Scientist: How does a nanobody grip a patch where greasy side chains sit among charged and polar ones? It has to cover the first kind without leaving the second short of partners. That is the problem posed by this YtkA-like domain-containing protein from Roseobacteraceae.

The target sequence is MILAAIVSLASSVSADACSGYGEPVVSELQGAPDAYVIVNDVPLSQPFSLRFTVCGEVPVTGIQVDAMMPAHQHGMNYDPSVTDLGLGVFDVHGMLFHMPGIWEVRFDITVGDLTFPYIHRITLR

The starting nanobody is QVQLQESGGGLVQAGGSLRLSCAASGSISSFIFMGWYRQAPGKQREFVAISFGGSSSEAGSVKGRFTISRDNAKNTVYLQMNSLEPEDTAVYYCNVWTPNDNYWGQGTQVTVSA

Structure prediction before any mutation:
Amino acid sequence: MILAAIVSLASSVSADACSGYGEPVVSELQGAPDAYVIVNDVPLSQPFSLRFTVCGEVPVTGIQVDAMMPAHQHGMNYDPSVTDLGLGVFDVHGMLFHMPGIWEVRFDITVGDLTFPYIHRITLR
Amino acid sequence: QVQLQESGGGLVQAGGSLRLSCAASGSISSFIFMGWYRQAPGKQREFVAISFGGSSSEAGSVKGRFTISRDNAKNTVYLQMNSLEPEDTAVYYCNVWTPNDNYWGQGTQVTVSA
């Protein structure tokens, strides 16, 4: 019975694997996989790292990360680098916020032919 | 707070094996990230292996030679390192991520002689 297989799959997958692994990150697109971010200290004008996790057994084929200040209409001076750790886990290195204020970090995740944008806001004092 | 204690590093000839251990003190759930990173002299720290949610992944450069494993009863993660090459010479760091923070061990030196 198809229903029995679906129930078994659902009980073993996405929500349990990722819950508690950081702050939820919102996507505006319906159907986007759940995602979480861990950001520790964010120093002014010094590099920092974060960890972005896409929940479940989602076959992510691409990721792009950038950030900008909506109030000032400008972003980071340098692109960060991303390391794919497997299991939907990505380390992002070389993030740098050169001004205090609200920064909007955007993660663009590619799954097959689809791209899911995720937005996380960080206030740097 | 999580405290990490690495062991098992040392000097080994090329082709040899070492097993690194990282014991975490305190209570750690089976769903946190535990992993290994390494830093060779003059290079940036790089990913080696991660264990998460009962699954594991190793970096491409060590896949097939290194294996991460976990013993939840002992709160310990292991890195089995086989077919070691001089390019594997580095300080190996245990890394644990919780929902609120991450923790690094002090590192253990692995030296692979030709």

Colleague: All structures and binding outcomes here are computed, not measured. Numbering runs sequentially along each chain, without an antibody scheme. At the start, the binder's F31, F33 and F52 gather around target Y21, while its F47 and I50 cover target L85. Framework Y37 hydrogen-bonds to the target's R51 and D91, and CDR3 reaches the target's I38 and N40.

Scientist: What does P99L do in the binder's CDR3?

Colleague: It ranks higher and becomes the working design. Proline only grazes target G20, G22 and I38, whereas leucine packs against Y21 and I38. Its longer nonpolar side chain probably reaches surface that proline leaves uncovered.

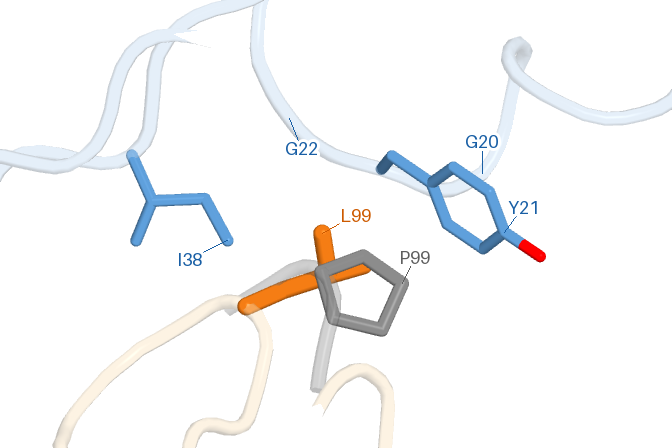
P99L beside target G20, Y21, G22 and I38, with the old side chain gray, the new one orange and target residues blue. Dashes in these pictures mark polar contacts in a single prediction; the text follows the consensus of the predictions, so the two can differ.

Scientist: And N102Q, in the same loop?

Colleague: The calculation strongly disfavors it. Asparagine hydrogen-bonds to target N40, but with glutamine no reliable binding pose emerges. The extra methylene may misplace the amide.

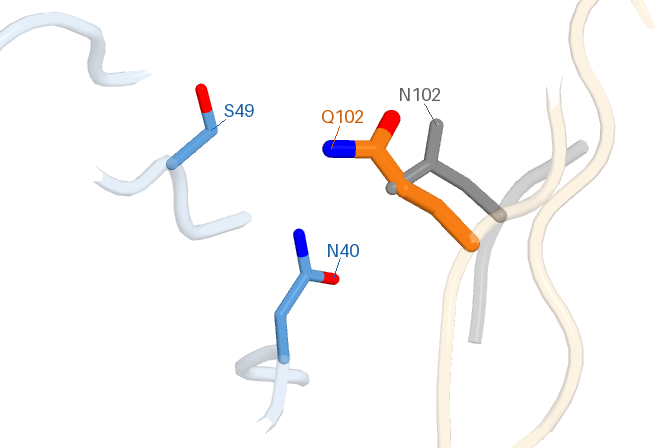
N102Q with target N40 and S49.

Scientist: What about its neighbor, with D101G?

Colleague: Computed binding drops sharply, and the model cannot place the binder with confidence. The aspartate hardly meets target N40, so its contacts don't explain this.

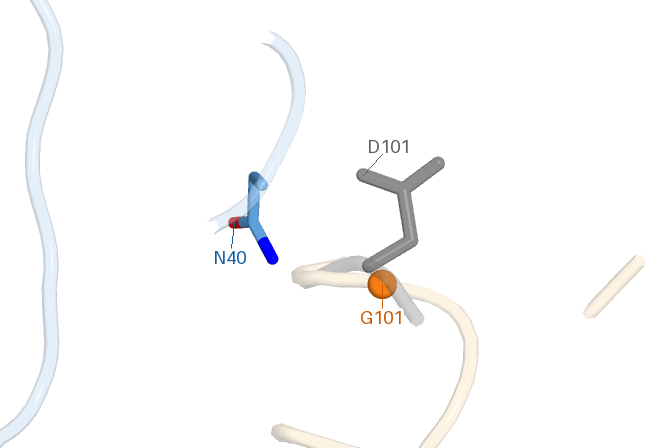
D101G laid onto the earlier design's pose, near target N40.

Scientist: Suppose F33N in CDR1 comes with L99R and N102L.

Colleague: That variant ranks far lower, with no dependable pose. It replaces the ring lying against target R51 and V89, the leucine against Y21 and I38, and the amide bonded to N40. Any of these could matter.

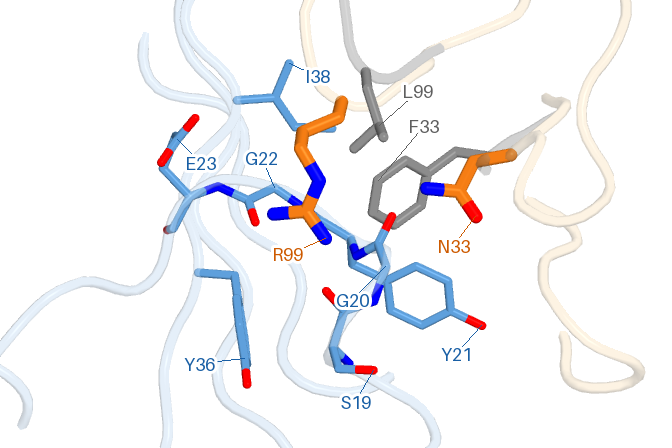
F33N and L99R laid onto the earlier design's pose, near target G20, Y21, G22 and I38.

Scientist: How about F52W and G53A in CDR2, together with L99R?

Colleague: This is heavily disfavored, and the pose is uncertain. Binder F52 lies against target Y21, L87 and V89, and G53 skims Y21, so added bulk might crowd them. But L99R also swaps a packing leucine for a charge, and the effects can't be separated.

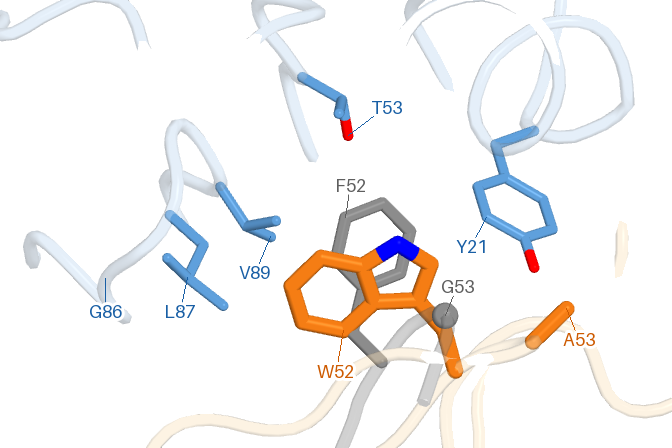
F52W and G53A near target Y21, L87 and V89.

Scientist: What happens with I50W, also in CDR2?

Colleague: Computed binding falls a long way. Isoleucine rests on target L85, and tryptophan yields no trustworthy pose, perhaps because its ring is too large for that space.

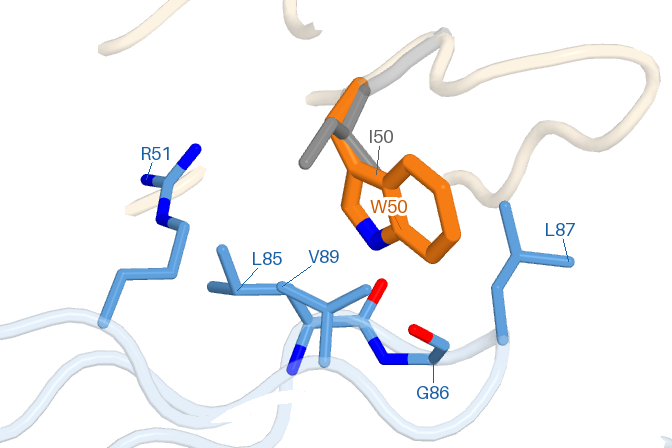
I50W laid onto the earlier design's pose, near target R51, L85 and V89.

Scientist: And F33Y alone?

Colleague: It ranks much lower. Tyrosine keeps the packing against target R51 and V89 and even adds a hydrogen bond to T53, so the contacts don't account for the drop. Burying the hydroxyl may cost more than the bond repays.

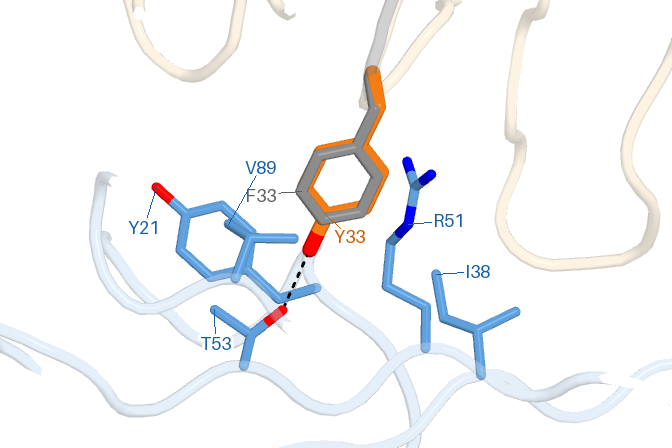
F33Y among target Y21, I38, R51, T53 and V89.

Scientist: What if CDR3 takes L99S, D101V and N102T together?

Colleague: The calculation disfavors that by a wide margin and finds no convincing pose. The leucine covering target Y21 and I38 goes, as does the asparagine bonded to N40, but no single substitution can be blamed. The working design still carries only P99L.

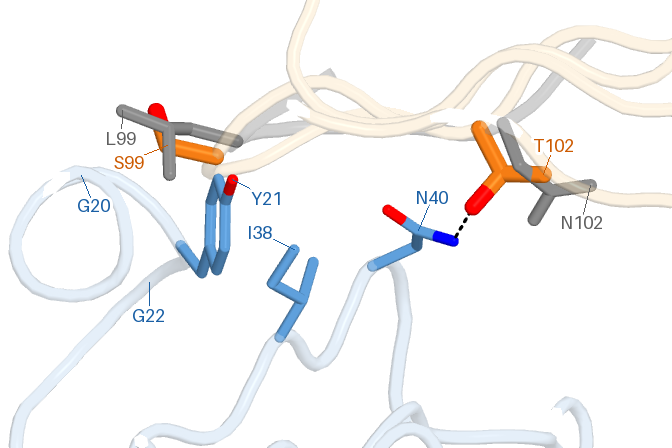
L99S and N102T near target Y21, I38 and N40.

Scientist: How does S55R fare in CDR2?

Colleague: Computed binding goes up, and the working design takes it on. Serine just brushes target L87. Arginine packs against L87 and E57 and forms a salt bridge with that glutamate. Its hydrocarbon stem and positive tip seem well matched to a leucine beside an acid.

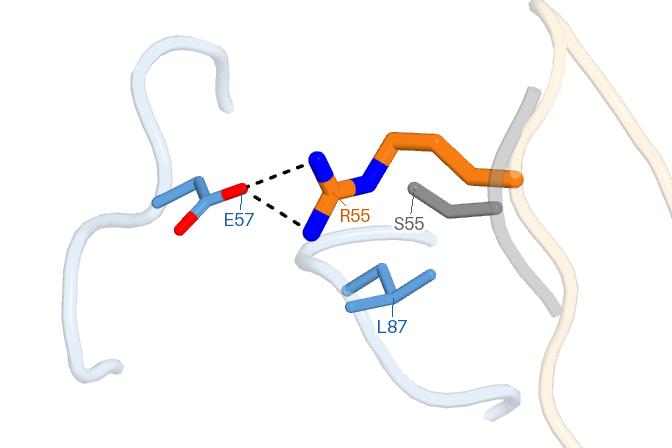
S55R with target E57 and L87.

Scientist: What does D101G do on this background?

Colleague: The ranking is essentially unchanged, so it isn't kept. Here the aspartate sits near the like charge of target D41, while glycine only skirts I38, V39 and N40. The contacts don't explain why the same substitution was so costly before S55R.

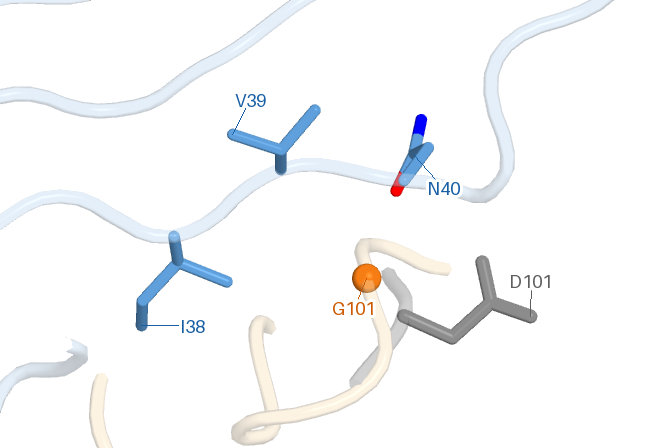
D101G near target I38, V39 and N40.

Scientist: And F33I, S56R and T98N, one in each CDR?

Colleague: The variant ranks far lower and has no credible pose. Binder S56 and T98 make only glancing contact with target L87 and I38, respectively, while F33 packs against R51 and V89. Losing that ring is a plausible cause, though it isn't isolated.

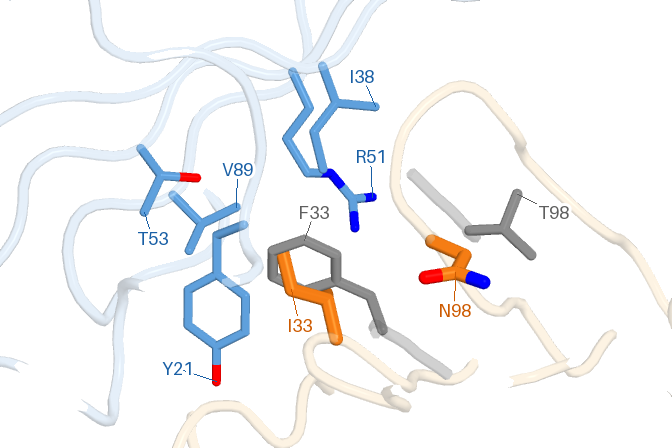
F33I and T98N near target Y21, I38, R51 and V89.

Scientist: What about R55W?

Colleague: It is strongly disfavored. The salt bridge disappears, and tryptophan scarcely reaches target E57 or L87. Binder D101 no longer sits close to target D41, yet that doesn't compensate. Position 55 apparently benefits from charge and flexible reach more than bulk.

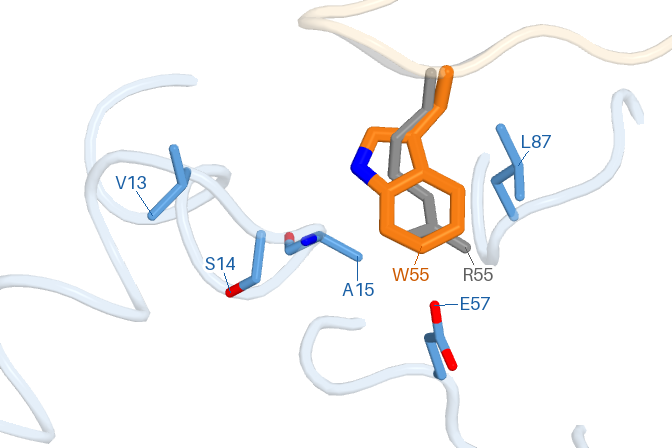
R55W near target E57 and L87.

Scientist: What does W97D do in CDR3?

Colleague: Computed binding goes down steeply, leaving the pose unresolved. Tryptophan spreads across target I38, L50 and R51. A short carboxylate is unlikely to replace that cover, even with an arginine nearby.

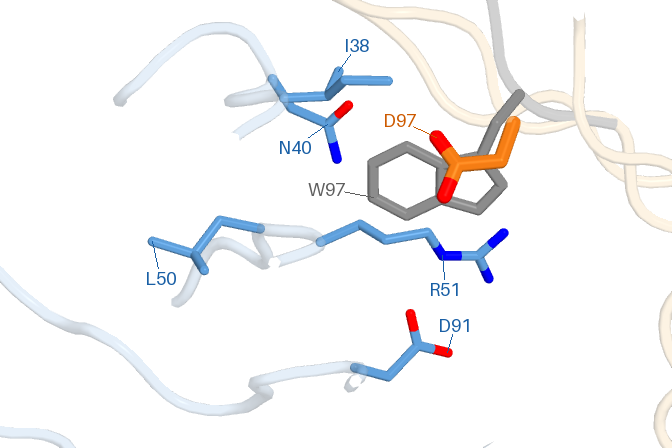
W97D laid onto the earlier design's pose, near target I38, L50, R51 and D91.

Scientist: And W97E?

Colleague: It ranks lower too, though less drastically. Glutamate still packs against target I38 and hydrogen-bonds to N40, and binder D101 is no longer near target D41. But the packing against L50 and R51 is gone. Both acids suggest that this spot prefers a broad ring.

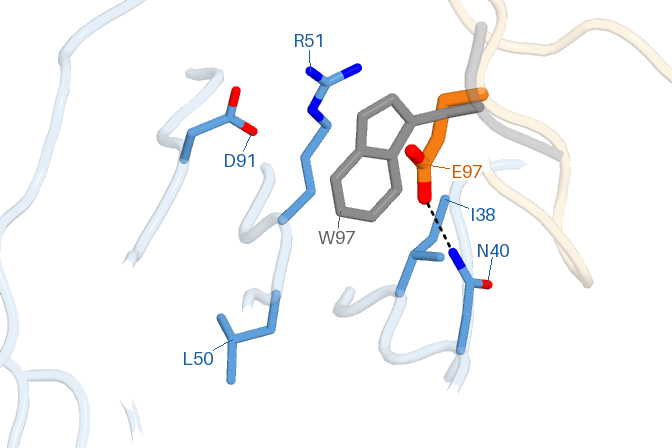
W97E among target I38, N40, L50, R51 and D91.

Scientist: How does F52V in CDR2 compare?

Colleague: The calculation favors it, so it joins P99L and S55R in the working design. Valine keeps target Y21 but gives up L87 and V89, while binder S57 gains packing against target G86. A smaller side chain may let the loop settle closer.

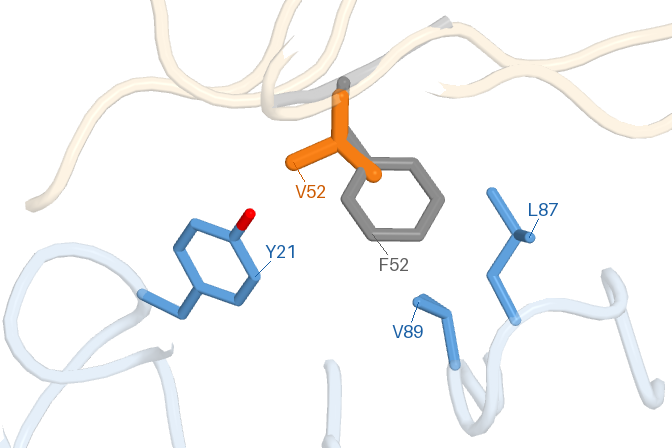
F52V with target Y21, L87 and V89.

Scientist: What about I28T in CDR1, with T98S and D101G?

Colleague: Computed binding rises, and all three are carried forward. Binder position 28 has no stable target contact either way, and 101 still only grazes target N40. T98 merely brushes target I38, whereas S98 hydrogen-bonds to N40 through backbone, and binder N102 loses its bond to N40. The binder's I32, F33 and V52 gain packing against target G20, T53 and L87, respectively. The interface seems to reseat, but no one substitution can take the credit.

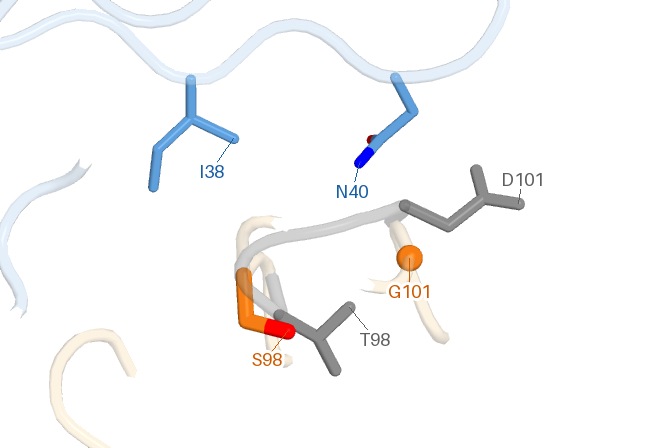
T98S and D101G near target I38 and N40.

Scientist: And S98G after that?

Colleague: It ranks lower, so serine stays. The backbone bond to target N40 survives, but binder I32 loses target G20, and F33 loses target I38 and T53. Glycine may loosen CDR3 enough to disturb the neighboring CDR1.

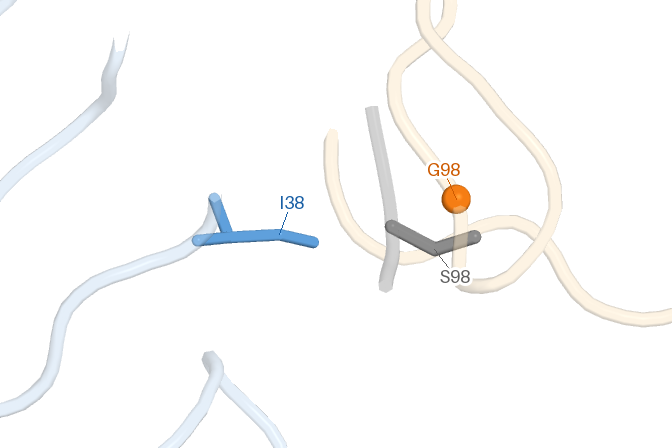
S98G beside target I38.

Scientist: Which design comes out best overall?

Colleague: The one carrying I28T, F52V, S55R, T98S, P99L and D101G. It ranks far above the start, with a confidently predicted interface.

Its sequence is QVQLQESGGGLVQAGGSLRLSCAASGSTSSFIFMGWYRQAPGKQREFVAISVGGRSSEAGSVKGRFTISRDNAKNTVYLQMNSLEPEDTAVYYCNVWSLNGNYWGQGTQVTVSA

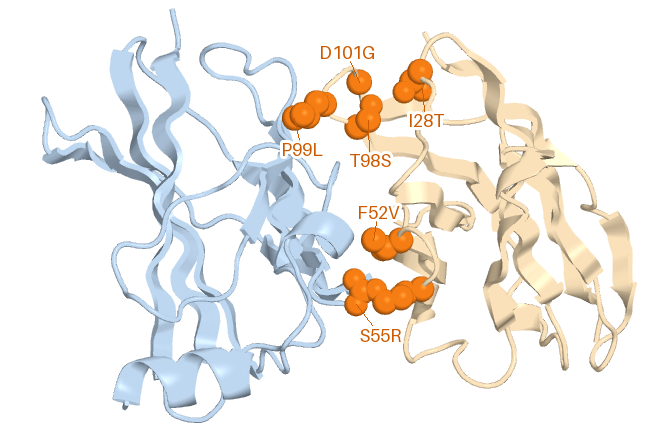
The final complex, with the target pale blue, the binder pale orange and side chains that differ from the start as orange spheres.

Scientist: So what does this target want from a binder?

Colleague: The predictions favor nonpolar cover of the right size, edged with polar partners. That means phenylalanine at binder 33 over target Y21, I38, R51, T53 and V89, and tryptophan at 97 across target I38, L50 and R51. Aliphatic side chains suit the other patches: isoleucine at 50 on target L85, valine at 52 on Y21 and L87, and leucine at 99 by G22 and I38.

At the edge, they favor arginine at binder 55 for target E57, and serine over glycine at 98, where backbone bonds help hold target N40. The binder's I32, Y37, F47 and S57 also carry the modelled interface, though none is varied.

They argue against tryptophan at binder 50 or 55, tyrosine at 33, acids at 97, and glutamine at 102 while the asparagine there bonds to target N40. An added hydrogen bond doesn't guarantee better predicted binding, and a substitution disfavored on one background can be tolerated on another.